Student: What is the target, and where does the binder sit?

Tutor: The target is bacterial aspartate 1-decarboxylase. The site combines acidic helices, a strand bearing isoleucine and histidine, and neighbouring loops. All structures and outcomes here are computed, not measured.

Student: The target sequence is: MERIMCKSKLHRATVTQAELYYEGSVTIDADLMDAADIIPYEKIQVVNINNGSRFESYAIQGKRRSGTICINGAAARNAAVGDHIIIITYANYTEEELKTFKPTIILMDKDNKIKDIKHTNEILEV

The starting design, a 66-residue helical minibinder, is: NERDERELRRLLRQLRVLEENIEEVEREIEEAGGGEEYEYLKIVRESLRSRYDYTFERILRVLRRQ

In silico complex, binder last:
């Protein structure tokens, strides 16, 4: 049996742009993508802490060291610049893989620069 | 078995990508030379090294299951 697990999180990212007239996607600073094990076009879930909205999208690569988090497409109606979000990826794991499984969690500052990386099952404050 | 072989191939591919990314960041650190960018790039490098170490531990786990 395989279980779908939280593979990685960008924990409490700040939305930097919202672009209604683009194809649905989320543009993410590639440094953040690399740290969180996200590749281009990978499915992501976004949870908006400020308004409670949740949506699924896919990642596209943004400029490194930019701190860019841009919500593109119709989801931009449910996001404002400055909103705090959590970007979550999931993957399937076998029971054997789960014996050493830990999610990868990226903590960021207000400018979306990496502060820390954790491989931990601990519950984090929002 | 075949599940272990697939898992090992996936993990080895991830490790190679991480090695390449770490090498690129190390070049960028050398080019920056100092300052705020240099200090941040070291944090970026450490995040990649953390993923590398985690991936390497999983590879060792698969090999020990033999």
């Amino acid at each position: 049996m395989e279980r779908i697990m939280c593979k990685s999180k960008l924990h409490r990212a700040t939305v930097t742009q919202a672009e209604l007239y683009y194809e649905g996607s989320v543009t993410i600073d590639a440094d953040l993508m690399d740290a969180a094990d996200i590749i281009p076009y990978e499915k992501i879930q976004v949870v908006n802490i400020n308004n409670g909205s949740r949506f699924e999208s896919y990642a596209i690569q943004g400029k490194r060291r930019s701190g860019t988090i841009c919500i593109n497409g119709a989801a931009a109606r449910n996001a404002a610049v400055g909103d705090h979000i959590i970007i979550i990826t999931y993957a399937n794991y076998t029971e054997e893989e789960l014996k050493t499984f830990k999610p990868t969690i990226i903590l960021m500052d207000k400018d979306n620069k990496i502060k820390d990386i954790k491989h931990t099952n601990e519950i984090l404050e929002v | 078995n075949e599940r272990d072989e697939r898992e090992l191939r996936r993990l080895l591919r991830q490790l190679r990508v991480l090695e390449e990314n770490i090498e690129e960041v190390e070049r960028e650190i050398e080019e920056a030379g100092g300052g705020e960018e240099y200090e941040y790039l070291k944090i970026v490098r450490e995040s990649l090294r953390s993923r590398y170490d985690y991936t390497f531990e999983r590879i060792l786990r698969v090999l020990r299951r033999q």

Does E7R+S47G+R51L give it better affinity?

Tutor: No, poorer predicted affinity. In the start, binder E7 lies against target E97 and binder S47 against target I117. Binder R51 forms a salt bridge with target D37, touches A35 and hydrogen-bonds to the D34 backbone. Leucine cannot make those polar bonds, but the candidate has no reliable pose, and no edit can be singled out.

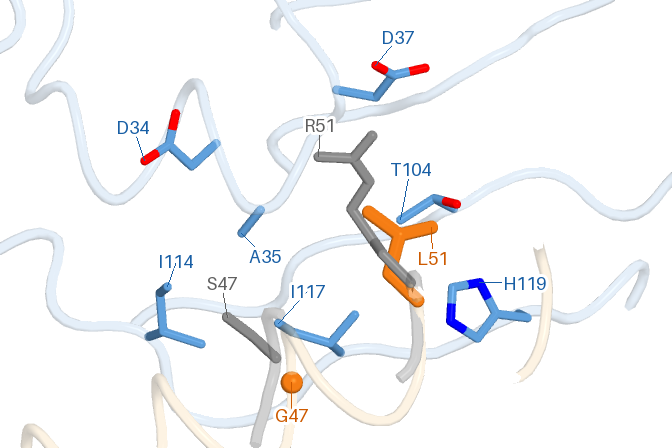
R51L and S47G near target D34, D37 and I117, with old side chains gray, new ones orange and target residues blue. Throughout, dashed lines are the polar contacts of just the one model drawn; the text follows the consensus of the predictions, so the two can differ.

Student: How would binding shift with E7K alone?

Tutor: It is predicted to weaken. Lysine should relieve the repulsion between binder E7 and target E97, yet no dependable placement emerges. The contacts don't explain this.

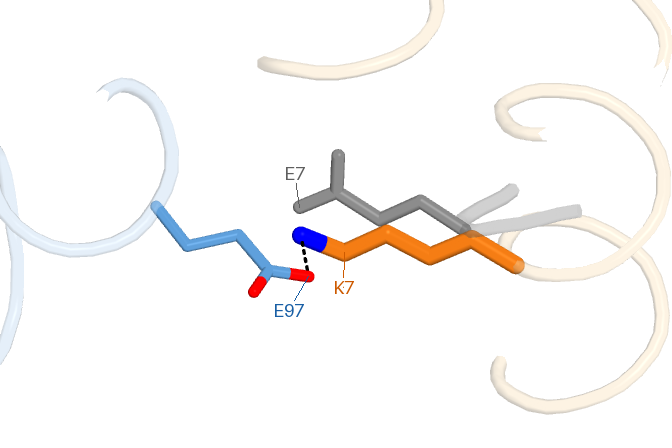
E7K beside target E97.

Student: True or false: Y40V and the start bind about equally?

Tutor: False; predicted binding is far worse. Y40, on the binder's second helix, rests against target R65, K113 and I114 and hydrogen-bonds to the I114 backbone. Valine probably cannot span that patch, and the pose becomes uncertain.

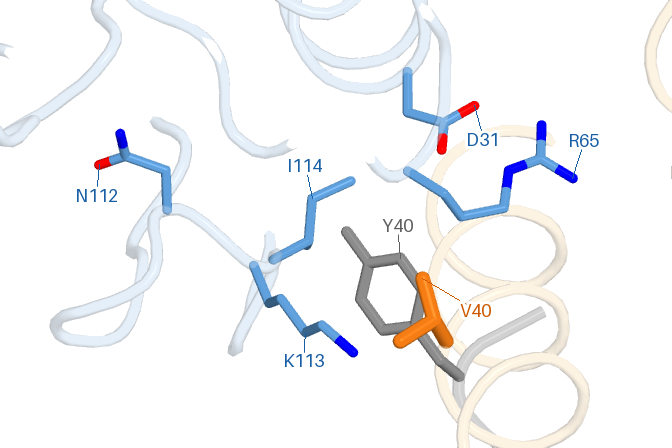
Y40V laid onto the starting pose, near target R65, K113 and I114.

Student: Does E28Y+V44D+Y54F give the target a stronger partner?

Tutor: No, a far weaker one is predicted, with no settled pose. The edits remove the charge binder E28 pairs with target R65, put an acid where binder V44 meets target D31, and strip the hydroxyl from binder Y54, which hydrogen-bonds to the target's K102 backbone. Any could contribute.

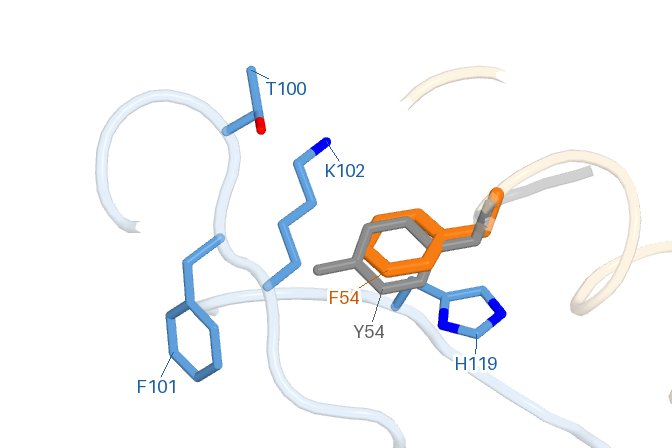
Y54F laid onto the starting pose, near target K102 and H119.

Student: Does N21D+Y40W+R65E improve affinity?

Tutor: No, computed affinity is far poorer, and the placement is unclear. Binder N21 grazes target D34 and binder R65 pairs with target E96, so both new acids may be repelled. Tryptophan may also fit poorly beside target I114, but these effects aren't separated.

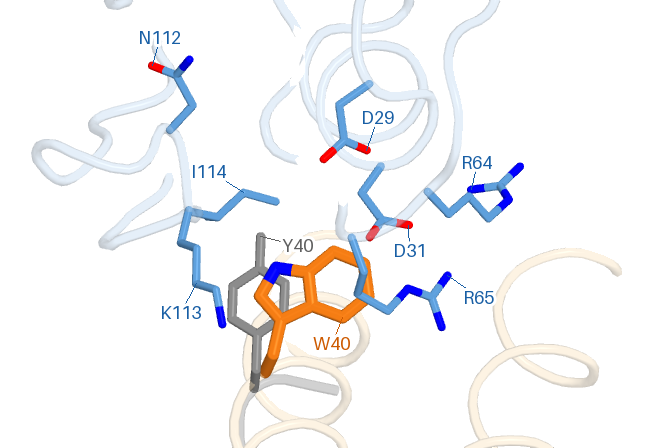
Y40W laid onto the starting pose, near target R65, K113 and I114.

Student: How would binding shift if the binder took on Q14K?

Tutor: It is predicted to strengthen. Q14, on the binder's first helix, only brushes target D37, whereas lysine forms a salt bridge with it. A longer, positive side chain apparently suits this acidic loop. This becomes the best design so far, and K14 carries forward.

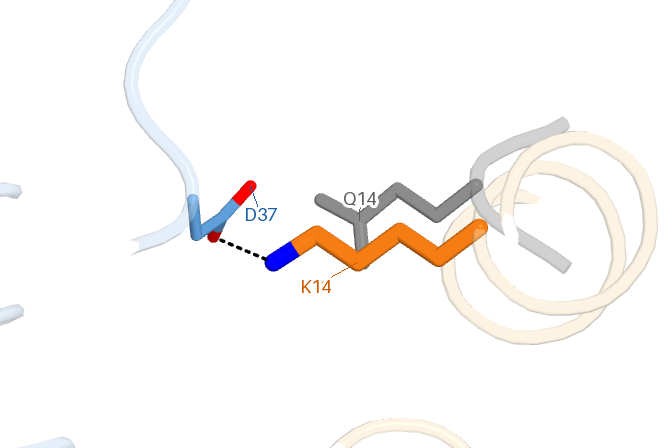
Q14K beside target D37.

Student: Adding R51T leaves binding about equal. True or false?

Tutor: False; modelled binding is far worse, without a trustworthy pose. Threonine is short and uncharged, so it presumably cannot replace arginine's bonds to target D34 and D37.

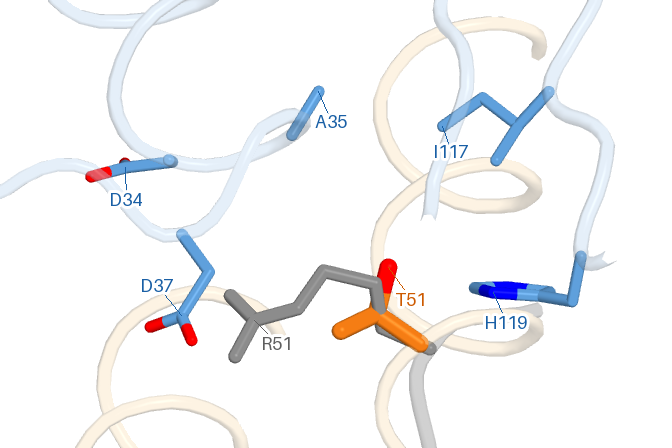
R51T near target D34, A35 and D37.

Student: Would E28Q+I43V+R51E make a stronger partner than the best design so far?

Tutor: No, a far weaker one is expected. Binder positions 28 and 51 lose the charges that pair with target R65 and D37, and binder I43, which touches target I114, shrinks. Glutamate facing target D37 looks unfavourable, though the pose is unresolved and its share unknown.

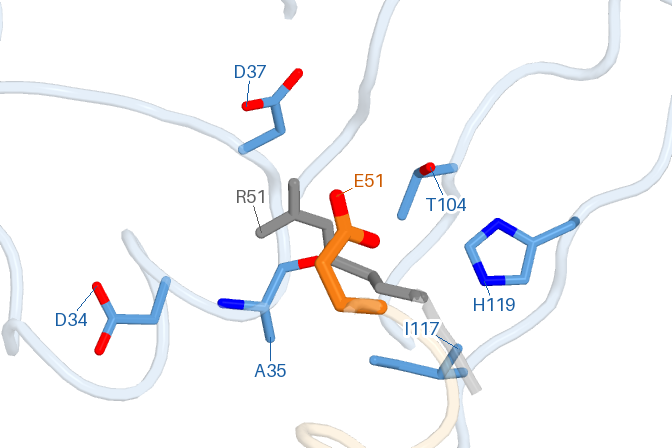
R51E near target D34, A35 and D37.

Student: Does Y40I give better affinity?

Tutor: No, far poorer predicted affinity, with no clear docking. Isoleucine is hydrophobic, so that property alone seems insufficient to replace tyrosine's ring and hydrogen bond at target I114.

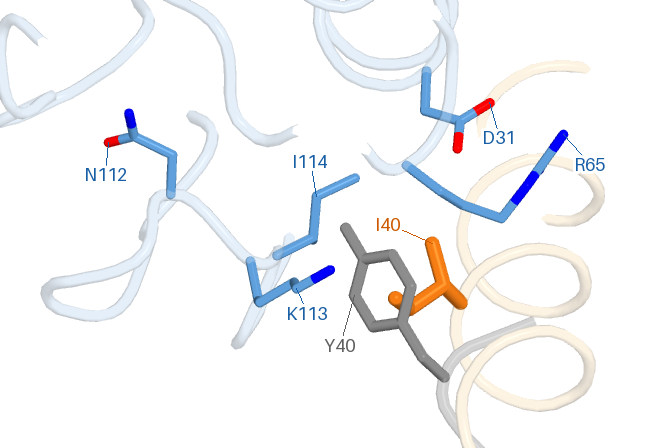
Y40I near target R65, K113 and I114.

Student: How would binding shift with R51A?

Tutor: It is expected to weaken. The binder still docks, but alanine only skims target D34, giving up the hydrogen bond and the salt bridge to target D37. Binder R10 also loses target E97, while binder R3 pairs with target E2 and E97, apparently without making up the loss.

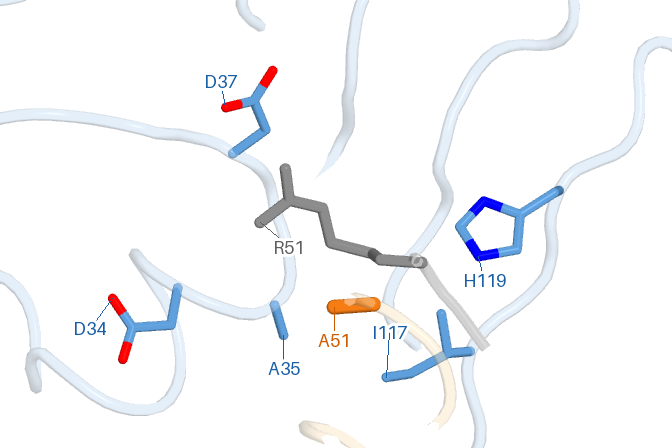
R51A near target D34, A35 and D37.

Student: True or false: I43F+S50H+R61Y binds about as well as the best design so far?

Tutor: False; it is predicted to bind far worse. Beforehand, binder I43 touches target I114, binder S50 touches target I117 and hydrogen-bonds to H119, and binder R61 meets target T100. The new rings may crowd these places, but there is no firm pose to confirm it.

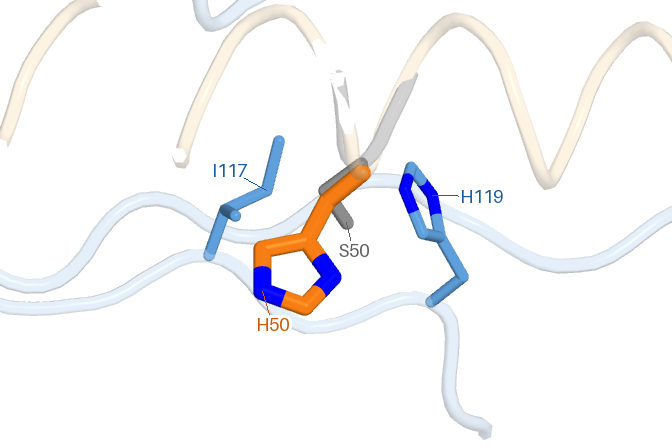
S50H laid onto the earlier pose, near target I117 and H119.

Student: Does Y54T give the target a stronger partner?

Tutor: No, a weaker one in the predictions. Binder Y54 lies against target K102 and H119 and bonds to the K102 backbone. Threonine, probably too short, keeps no lasting contact. Binder E7 and R10 also lose contacts with target E97, as does binder S50 with target I117.

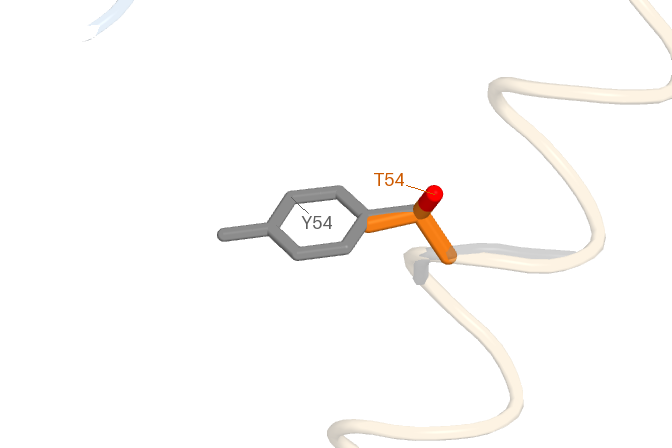
Y54T, with the earlier binder laid onto the candidate's pose.

Student: Does V44H improve affinity?

Tutor: No, computed affinity is far poorer. Binder V44 sits against target D31. Histidine leaves the placement uncertain, perhaps because its ring fits badly there.

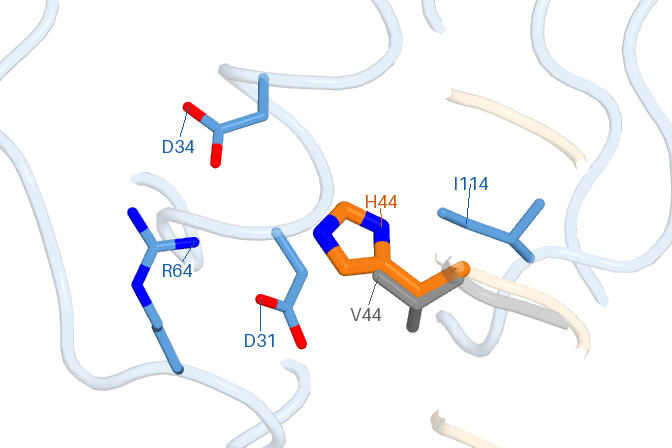
V44H near target D31, D34 and I114.

Student: How would binding shift with E7I+V44I+S50E?

Tutor: It is predicted to weaken greatly. Binder I44 keeps target D31 and adds target R65, but binder I7 makes no stable contact. Binder E50 only grazes target I117 and H119, losing the hydrogen bonds, and binder Y54 comes off H119 too. Position 50 is a plausible cause, though not isolated.

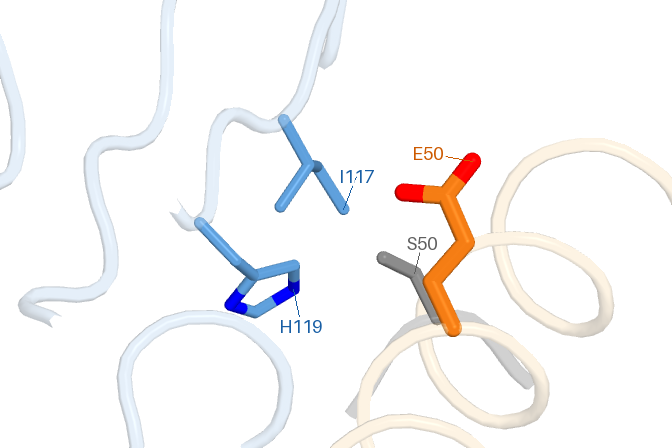
S50E near target I117 and H119.

Student: Y54W leaves binding about equal. True or false?

Tutor: False; modelled binding is far worse, with no reliable pose. Since threonine also falls short, the space by target K102 and H119 seems to suit tyrosine's particular shape and hydrogen bonding.

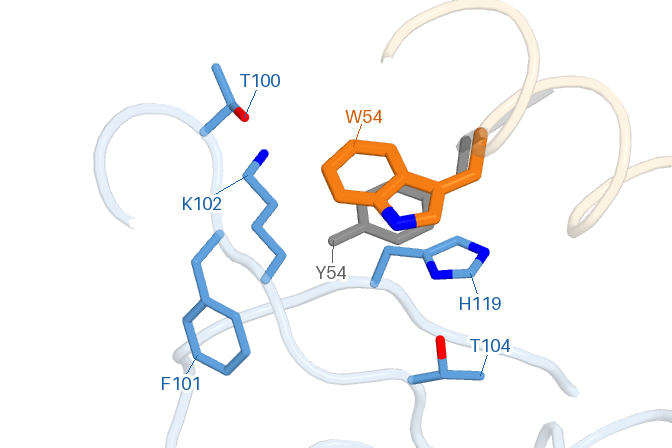
Y54W near target F101, K102 and H119.

Student: Would R10K+E28K+Y40E make a stronger partner?

Tutor: No, a far weaker one is predicted, and its position is unresolved. Binder K10 keeps the charge that pairs with target E97, but binder K28 may repel target R65, and binder E40 lacks the ring that covers target I114. Their separate effects are unknown.

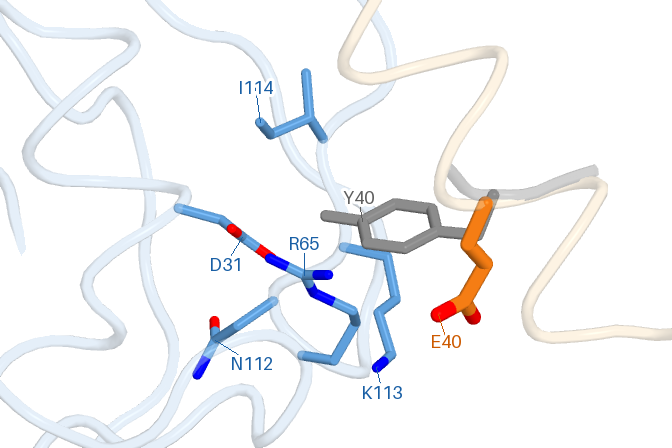
Y40E laid onto the earlier pose, near target R65, K113 and I114.

Student: Does R61G give better affinity than the best design so far?

Tutor: Yes, far better predicted affinity. R61, late in the binder's second helix, leans on target T100, which glycine hardly reaches. Removing a bulky side chain may let the helix settle, but the contacts don't explain so large a gain. G61 carries forward with K14.

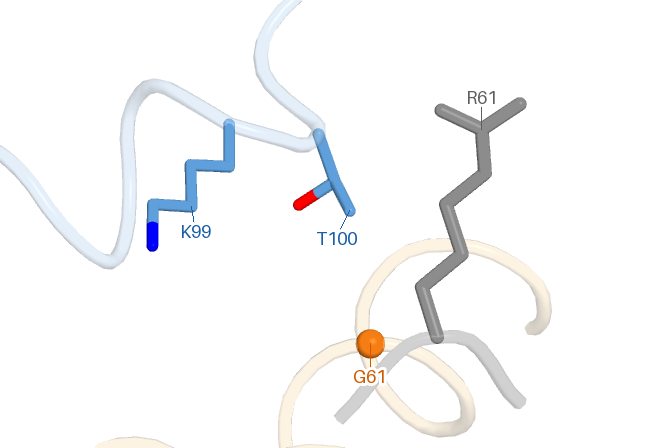
R61G near target K99 and T100.

Student: How would binding shift on adding S47A+L48Y+S50A?

Tutor: It is predicted to strengthen, and the edits are kept. Both alanines touch target I117, and binder A50 retains the backbone hydrogen bond to target H119 while losing serine's side-chain bond. Binder Y48 extends leucine's contact with target D34 to A35. Elsewhere, binder R3 replaces R10 in pairing with target E97, and binder Y54 gains target F101, while binder V44 leaves target D31 and binder R65 loses its salt bridge to target E96. Alanine plausibly suits both the helix and a hydrophobic neighbour, but the credit belongs to the group.

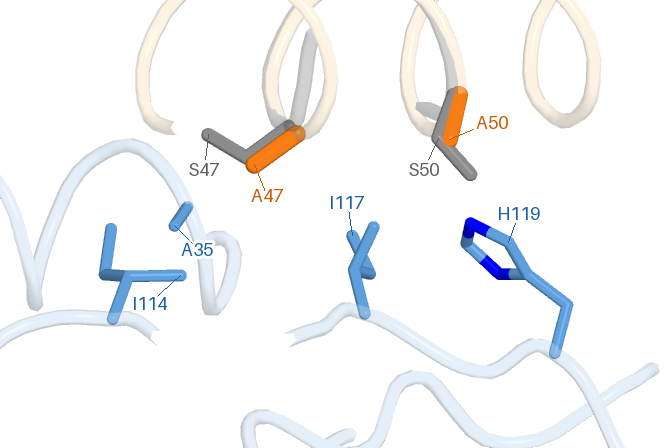
S47A and S50A near target I114, I117 and H119.

Student: Which design is best overall?

Tutor: The one carrying Q14K+S47A+L48Y+S50A+R61G, which has a confidently modelled interface and is predicted to bind far better than the start. Its sequence is: NERDERELRRLLRKLRVLEENIEEVEREIEEAGGGEEYEYLKIVREAYRARYDYTFERILGVLRRQ

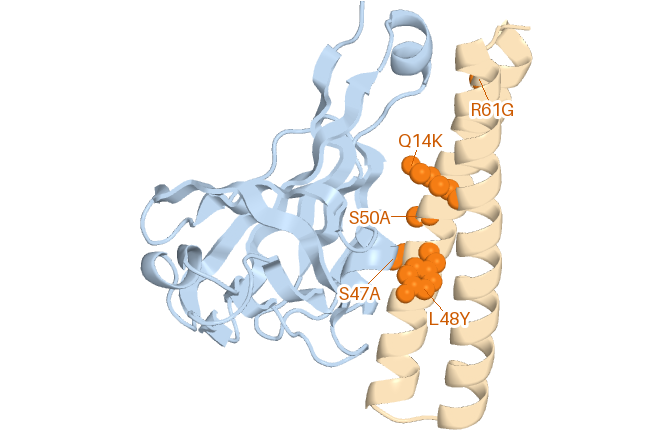
The final complex, with the target pale blue, the binder pale orange and side chains that differ from the start as orange spheres.

Student: What does this target want from a binder?

Tutor: The predictions favor positive side chains at binder positions 14 and 51, both reaching target D37. They favor tyrosines at binder positions 40 and 54, combining ring contact with hydrogen bonds to the target backbone at I114 and K102. Glycine does far better than arginine at binder position 61. As a set, alanines at 47 and 50 facing target I117, with tyrosine at 48, are also preferred.

In the binder, the predictions argue against shortening R51, swapping Y40 for a branched hydrophobic residue, replacing Y54 with threonine or tryptophan, or putting histidine at 44. Larger residues at 50 and loss of the E28 salt bridge look risky, though they appear only alongside other edits. They also favor glutamate over lysine at 7, despite the like charge of target E97 nearby.